# Mutating a nanobody against a SnoaL-like protein

The target is a bacterial SnoaL-like domain-containing protein. The nanobody's site spans a helix, neighboring strands and loops.

Target sequence: MTTTSPPTIDARLAALLDKQEISELLVRYMRAVDRGDVETARACYLPGATEDHGGVFTGTADDYIDSVAEALSHPKGVSSHVTTNILIELDGDRAQAESYVLAFARVRTPEGTVGDSLCGARLLDDLEKVDGRWGLRHRALRWDWNHDMERSEGWVYGLLTDPSNLVKSKKFPDDLVYRSFGENA

Starting nanobody: EVQLVESGGGLVQPGGSLRLSCAASGFKFKYSNMYWVRQAPGKGLEWVSEISQFGGDTKYPDSVKGRFTISRDNAKNTLYLQMNSLRPEDTAVYYCAKINIFVEDDDDDYRGQGTLVTVSS

Backbone model:
């Protein structure tokens, strides 16, 4: 086994900053998706980037975003994408990332049945740093598992509060997350 | 305004074939999943076919699988249903539909006026 010189502190800090920026890009994308912030989701992709959505869609990222824009931004839509287990390999201004996603969506069948769907999937991302900023060059989704469930709205077995009192999340731009600094709802 | 106009229905004998068409306007057709649903007399709506955006996956319930084929022409904004080996139980009003499955209610679902298919001797 050959040994190599350890990277300098400056090189380690640069790698840390790159990995932090990439990680925030990945989770910013999922907030944008869940809040229906279509243009922020699109902006996570570099110009000409491509999407392989694991059998659901293959093509340019712009076409992919256009294909889901109406569903993502619908004010009554309910979804939650939890990104975790992010593992990043850097190679200069290129990177590869693996992340896991728990993807919840409330769905209605064409016959009118309402249910909830939970999918487990992995995202395998190619990224590039262009003009000092990281972006997605290619995103590939791979499905691991799925649970389709009957809708249940018990809110902790009725113990939390009257459901009419719940202050629910909103879509872009009205959600509380988009407030100015120092401003409270 | 979303508009869906079905055509191609009529009277056909058992074992016959029909091809339905749906002219779509007022939305980005190629970015929409499209559906055929039907309503037999005195019955509720029954899903009979789905085609994904860009002409990808097609899906059918067992009652029509192997006999019906959904297709789309994104350049003409037109949805098709080829119905073969028709049976009397296929008698229904057939609707072309744009359905948003990620919303709990049907306020944003669109269907045309429908086209009647009657399968009888």
């Amino acid at each position: 086994m050959t040994t190599t010189s350890p990277p300098t502190i400056d090189a380690r800090l640069a790698a840390l900053l790159d990995k932090q920026e990439i990680s925030e890009l990945l989770v910013r994308y999922m907030r944008a998706v869940d809040r229906g912030d279509v243009e922020t989701a699109r902006a996570c992709y570099l110009p000409g980037a491509t999407e392989d959505h694991g059998g659901v869609f293959t093509g340019t990222a712009d076409d992919y975003i256009d294909s889901v824009a109406e569903a993502l931004s619908h004010p009554k839509g309910v979804s939650s994408h939890v990104t975790t287990n992010i593992l990043i390999e850097l190679d200069g201004d290129r990177a590869q990332a693996e992340s896991y996603v728990l993807a919840f969506a409330r769905v209605r069948t064409p016959e009118g049945t309402v249910g909830d769907s939970l999918c487990g999937a992995r995202l395998l991302d190619d990224l590039e740093k262009v003009d000092g900023r990281w972006g997605l060059r290619h995103r590939a989704l791979r499905w691991d598992w799925n649970h389709d469930m009957e809708r249940s709205e018990g809110w902790v077995y009725g113990l939390l509060t009257d459901p009419s009192n719940l202050v629910k999340s909103k879509k872009f731009p009205d959600d509380l997350v988009y407030r100015s600094f120092g401003e409270n709802a | 305004e979303v508009q869906l106009v079905e055509s191609g229905g009529g009277l056909v004998q058992p074992g016959g074939s029909l091809r339905l068409s749906c002219a779509a306007s007022g939305f980005k057709f190629k970015y929409s999943n499209m559906y055929w649903v039907r309503q037999a007399p005195g019955k509720g709506l029954e899903w009979v076919s789905e085609i994904s955006q860009f002409g990808g996956d097609t899906k059918y319930p067992d009652s029509v699988k192997g006999r019906f084929t959904i297709s789309r022409d994104n350049a003409k904004n037109t949805l098709y249903l080829q119905m073969n080996s028709l049976r009397p139980e296929d008698t229904a009003v057939y609707y072309c539909a744009k359905i948003n499955i990620f919303v709990e209610d049907d306020d944003d679902d669109y269907r045309g006026q429908g086209t009647l298919v009657t399968v009888s001797s």

On the target, the helix supplies D66, S67, V68 and E70, near the hydrophobic V56 and F57. H74 and K76 follow in a loop, while the strand from A105 to R108 leads toward P110.

All structures and binding effects described here are computed, and none is measured. Each round mutates the parent sequence, the best design so far.

## Round 1: I to R at position 99, I to P at position 101

In the nanobody's CDR3, I99 rests against target P110, and I101 shares a backbone hydrogen bond with target R108. Mutating both is predicted to stabilize the complex, and the pair carries forward.

R99 hydrogen-bonds to the backbone of P110, despite lying near the positive R108. P101 keeps the backbone bond, and its ring may stiffen the loop usefully, though the two contributions cannot be separated.

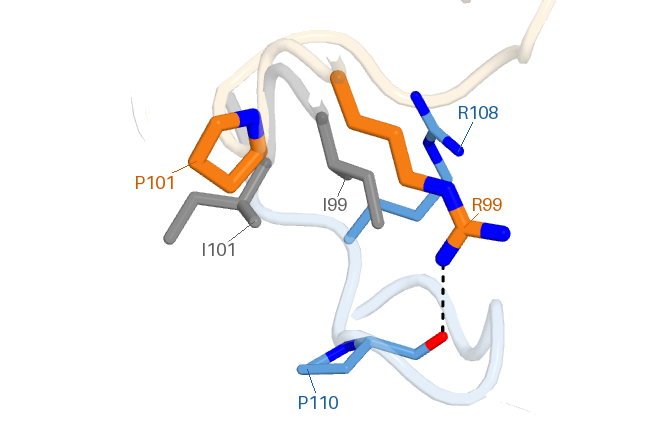
I to R at position 99 and I to P at position 101, old side chains gray and new orange, with target R108 and P110 in blue. The close-ups each come from a single predicted structure, whose polar contacts are dashed; the text goes by what most predictions agree on, which may be fewer bonds.

## Round 2: P to L at position 101

Leucine replaces the proline whose backbone pairs with target R108. The prediction is a strongly destabilized complex, so proline stays.

L101 retains the bond and even adds contact with target P110. Since contacts do not explain the loss, proline's restraint on the backbone is the likelier factor.

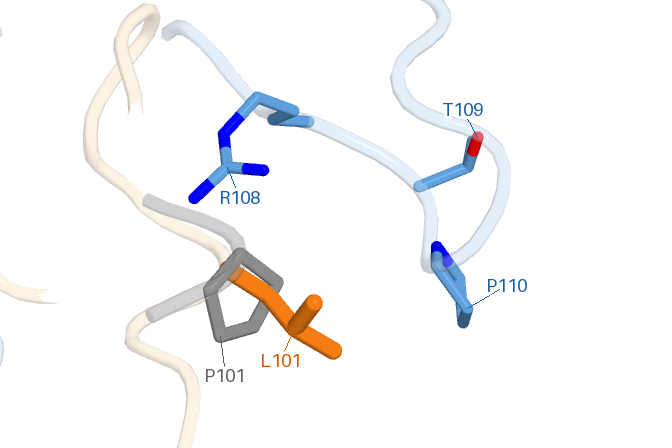
P to L at position 101, beside target R108, T109 and P110.

## Round 3: F to P at position 54, D to N at position 105

F54 in CDR2 lies against target V56, F57 and S67. D105 in CDR3 forms a salt bridge with target K76 and a backbone hydrogen bond to R108. These mutations are predicted to destabilize the complex greatly and are dropped.

The variant cannot be placed reliably on the target. Losing the aromatic ring, the negative charge or both could be responsible.

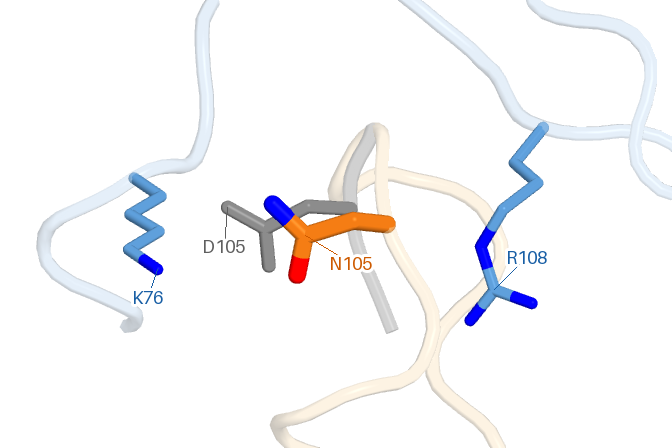
D to N at position 105, with target K76 and R108.

## Round 4: Y to N at position 31, F to W at position 54

Y31 in CDR1 hydrogen-bonds to target D63 and touches D66 and S67, while F54 meets target V56, F57 and S67. Predicted to stabilize the complex, this pair enters the parent sequence.

N31 bonds to the backbone of D66 and still touches S67. W54 covers V56 and F57 and reaches target V68. Its larger ring plausibly fills this hydrophobic patch better, although N31 may share the credit.

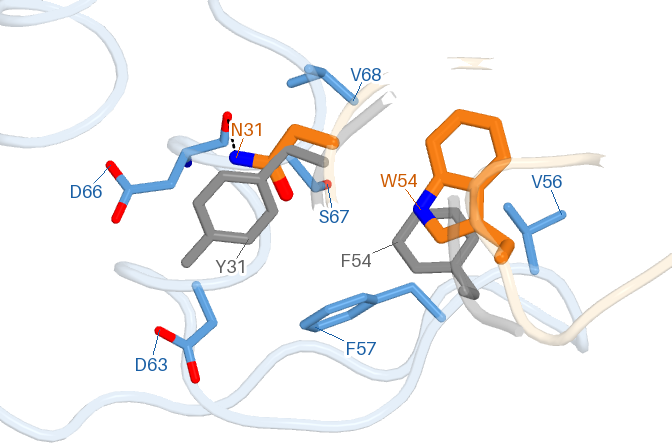
Y to N at position 31 and F to W at position 54, near target V56, F57, D66 and V68.

## Round 5: P to A at position 101, D to I at position 106, D to S at position 109

All three residues face target R108: P101 bonds to its backbone, D106 grazes it and D109 forms a salt bridge. The combination is predicted to destabilize the complex severely, leaving the parent sequence unchanged.

No dependable binding arrangement emerges. A looser loop with less negative charge may suit the arginine poorly.

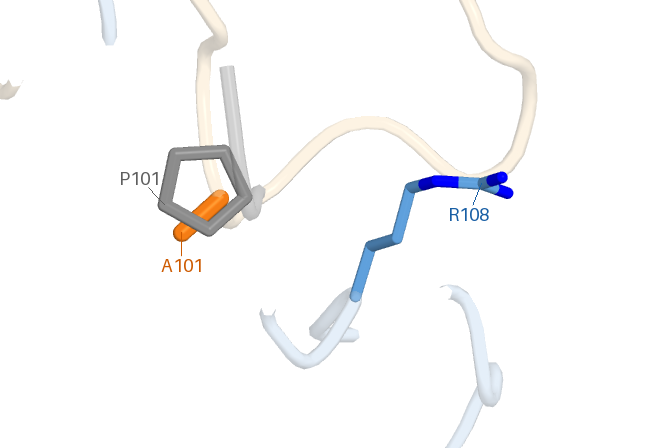
P to A at position 101, with target R108.

## Round 6: F to H at position 102, D to Q at position 105

F102 sits on target A105 and V107, and D105 engages target K76 and R108. Strong destabilization is predicted, and neither mutation is kept.

The variant's position is too uncertain to assign contacts. Histidine is more polar than phenylalanine and glutamine lacks aspartate's charge, so either could matter.

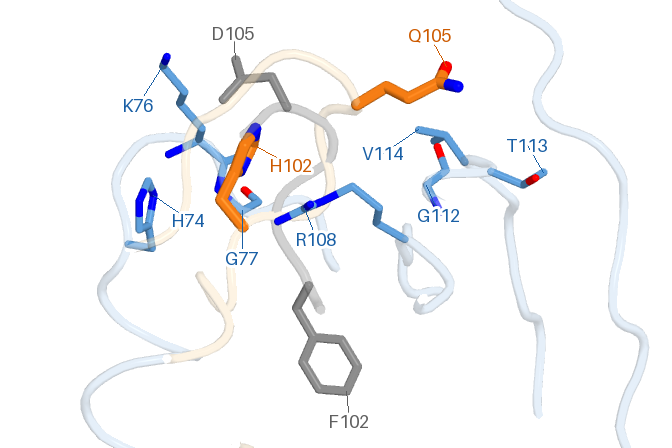
F to H at position 102 and D to Q at position 105, overlaid on the parent's pose near target K76 and R108.

## Round 7: V to I at position 103, D to T at position 108

V103 touches target H74 and K76 and makes a backbone bond to R108, while the nanobody's D108 hydrogen-bonds to H74. Predicted stability is essentially unchanged, and the parent sequence stands.

I103 additionally reaches target E70 and A71, but T108 only skims the surface, and the nanobody's D105 and D107 lose their salt bridges to K76. Gains and losses may cancel.

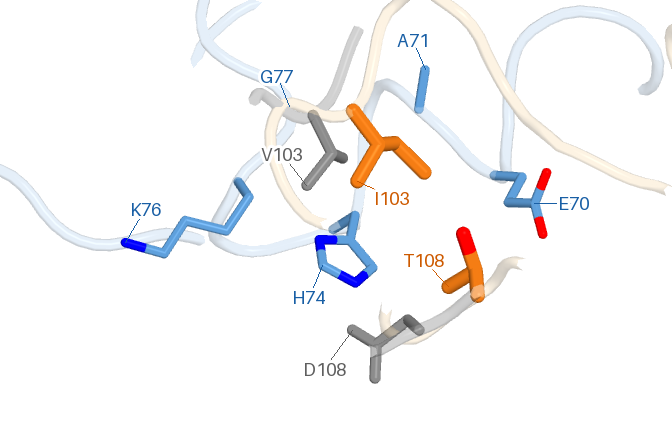
V to I at position 103 and D to T at position 108, near target E70, A71, H74 and K76.

## Round 8: N to Y at position 31, W to F at position 54, P to I at position 101

N31 contacts target D66 and S67, W54 covers the hydrophobic patch, and P101 pairs with target R108. Restoring their starting residues is predicted to destabilize the complex, so the variant is set aside.

Y31 regains its bond to target D63 and I101 keeps the backbone pairing, but F54 touches only target V56. Reduced packing and a more flexible CDR3 are both plausible causes.

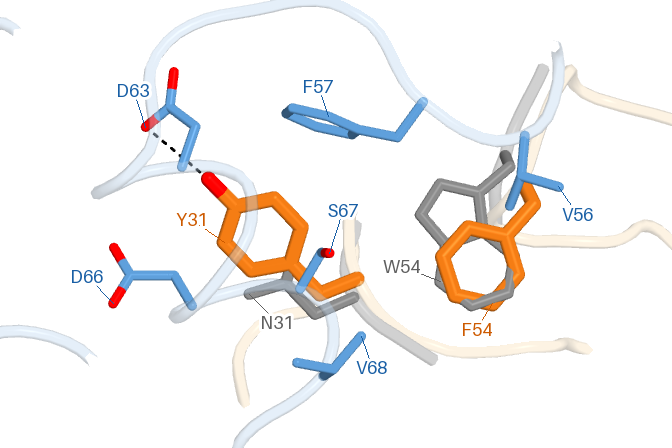
N to Y at position 31 and W to F at position 54, with target V56, F57, D63 and D66.

## Round 9: N to Y at position 31, W to L at position 54, D to S at position 105

N31 meets the target helix, W54 spans target V56, F57 and V68, and D105 pairs with target K76. The complex is predicted to be greatly destabilized, and nothing carries forward.

Y31 lies against target D66 and S67 without a hydrogen bond, L54 contacts only F57, and S105 keeps its backbone bond but loses the salt bridge. These losses probably add up.

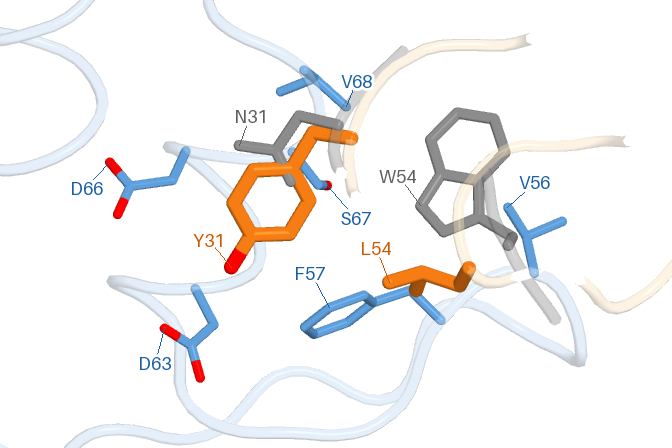
N to Y at position 31 and W to L at position 54, with target F57, D66, S67 and V68.

## Round 10: G to L at position 55

The nanobody's G55, in CDR2, has no lasting contact with the target. Leucine here is predicted to stabilize the complex and joins the parent sequence.

L55 only brushes target G55 and V56, which hardly explains the gain. It may extend the hydrophobic surface or help seat its neighbor W54, which in this design also touches target Y64 and S67.

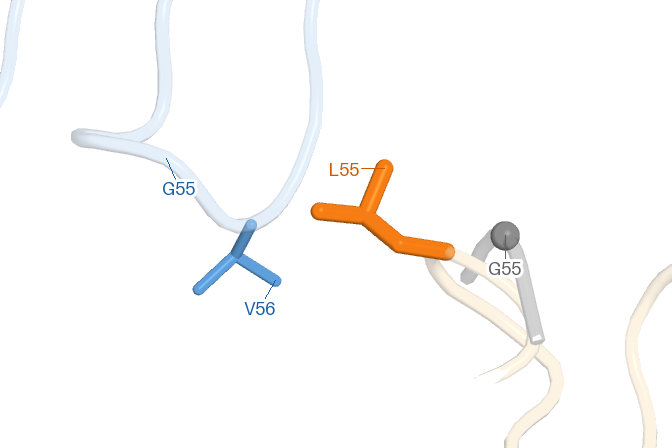
G to L at position 55, beside target G55 and V56.

## Round 11: W to F at position 54, L to G at position 55, D to P at position 106

W54 contacts target V56, F57, Y64, S67 and V68, L55 borders that patch, and D106 grazes target R108. Together the mutations are predicted to destabilize the complex sharply and are discarded.

F54 misses Y64 and V68, the glycine makes no steady contact, and P106 remains peripheral. Reduced CDR2 packing is a likely cause, although CDR3 contacts also shift.

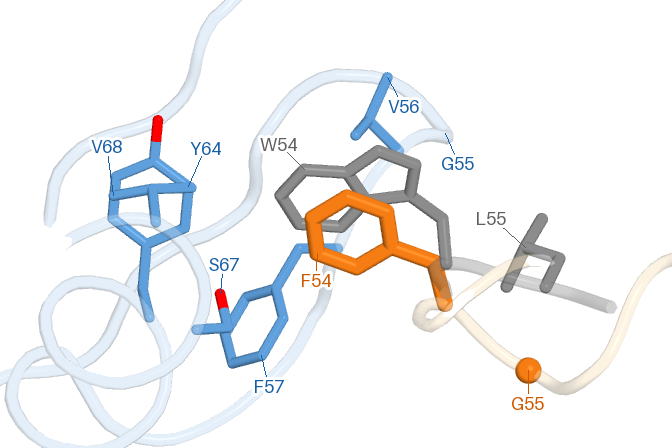
W to F at position 54 and L to G at position 55, near target V56, F57, Y64 and V68.

## Round 12: Q to K at position 53

Q53 in CDR2 hydrogen-bonds to the backbone of target S67. Lysine is predicted to leave stability about the same, so glutamine remains.

K53 makes the same bond and finds no salt-bridge partner, which may explain the tie despite added contacts from neighboring W54 and L55.

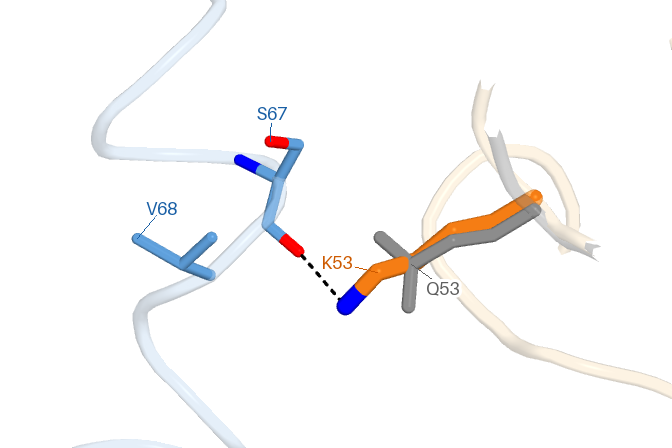
Q to K at position 53, with target S67 and V68.

## Round 13: E to T at position 50, D to P at position 106

E50 in CDR2 leans on target P110, and D106 lightly touches target R108. The pair is predicted neither to stabilize nor to destabilize the complex appreciably, and is not retained.

T50 and P106 make only marginal contact. The nanobody's D108 gains a salt bridge to target K76 as E104 loses one to target R106, possibly an even trade.

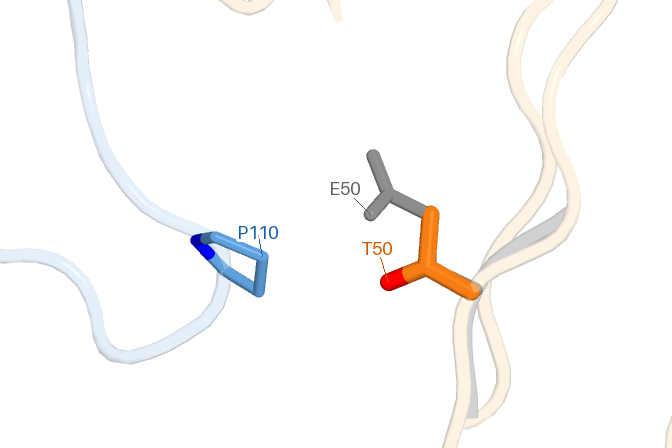
E to T at position 50, beside target P110.

## Round 14: E to T at position 50, S to G at position 52, Q to K at position 53

Within CDR2, E50 touches target P110, S52 has no consistent target partner, and Q53 bonds to target S67. This combination is predicted to stabilize the complex and becomes the parent sequence.

T50 scarcely reaches P110, G52 has no steady contact, and K53 keeps the bond. W54 gains a hydrogen bond to S67 and L55 settles against target V56, but both also happen in round 12 without benefit. Glycine may let the loop adjust, though it is never tested alone.

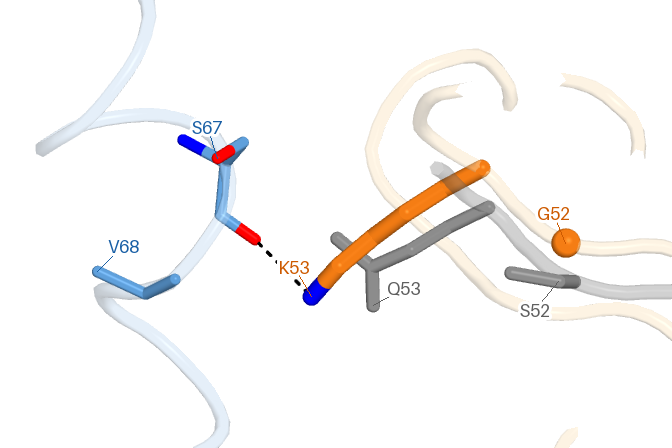
S to G at position 52 and Q to K at position 53, near target S67 and V68.

## Round 15: K to Y at position 98

K98 in CDR3 forms a salt bridge with target E70. With tyrosine, the complex is predicted to be destabilized, so lysine stays.

Y98 touches E70 and hydrogen-bonds to it, which apparently cannot replace the pairing of opposite charges.

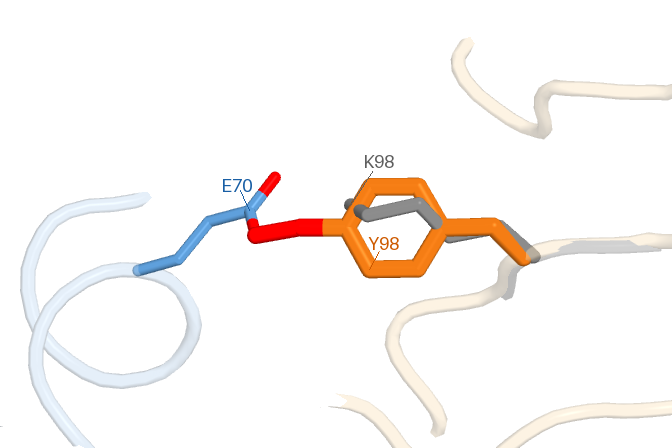
K to Y at position 98, with target E70.

## The resulting design

The best design comes from round 14, and its complex is predicted to be far more stable than the starting one, with a confidently modelled interface. It carries N31, T50, G52, K53, W54, L55, R99 and P101.

Final nanobody: EVQLVESGGGLVQPGGSLRLSCAASGFKFKNSNMYWVRQAPGKGLEWVSTIGKWLGDTKYPDSVKGRFTISRDNAKNTLYLQMNSLRPEDTAVYYCAKRNPFVEDDDDDYRGQGTLVTVSS

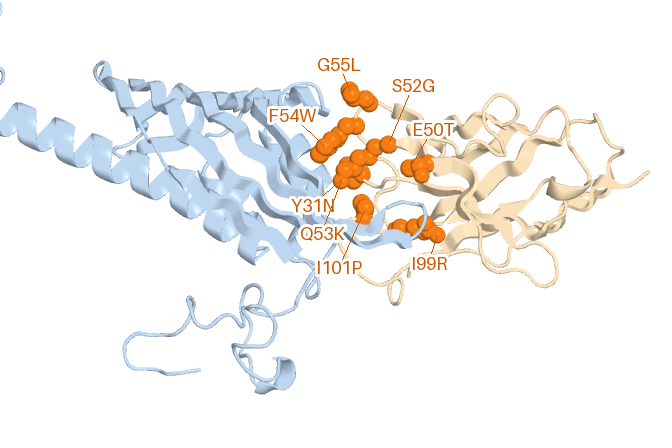
The final complex, with the target pale blue, the nanobody pale orange and mutated side chains as orange spheres.

## What this target wants

In CDR2, the predictions favor large hydrophobic side chains: tryptophan at position 54 over target V56, F57, Y64 and V68, with leucine beside it at 55. N31, T50, G52, K53 and R99 are supported only as parts of combinations.

In CDR3, they favor proline at 101, paired with the backbone of target R108, and retaining the hydrophobic F102 against target A105 and V107. Complementary charges complete the modelled interface: K98 faces target E70, D105 and D107 face target K76, and D109 faces target R108.

The clearest mutations to avoid are leucine at 101 and tyrosine at 98, each unfavorable alone despite new contacts. Shrinking residue 54, making 102 polar or removing the charge at 105 or 109 also fares poorly in the predictions, though always alongside other mutations.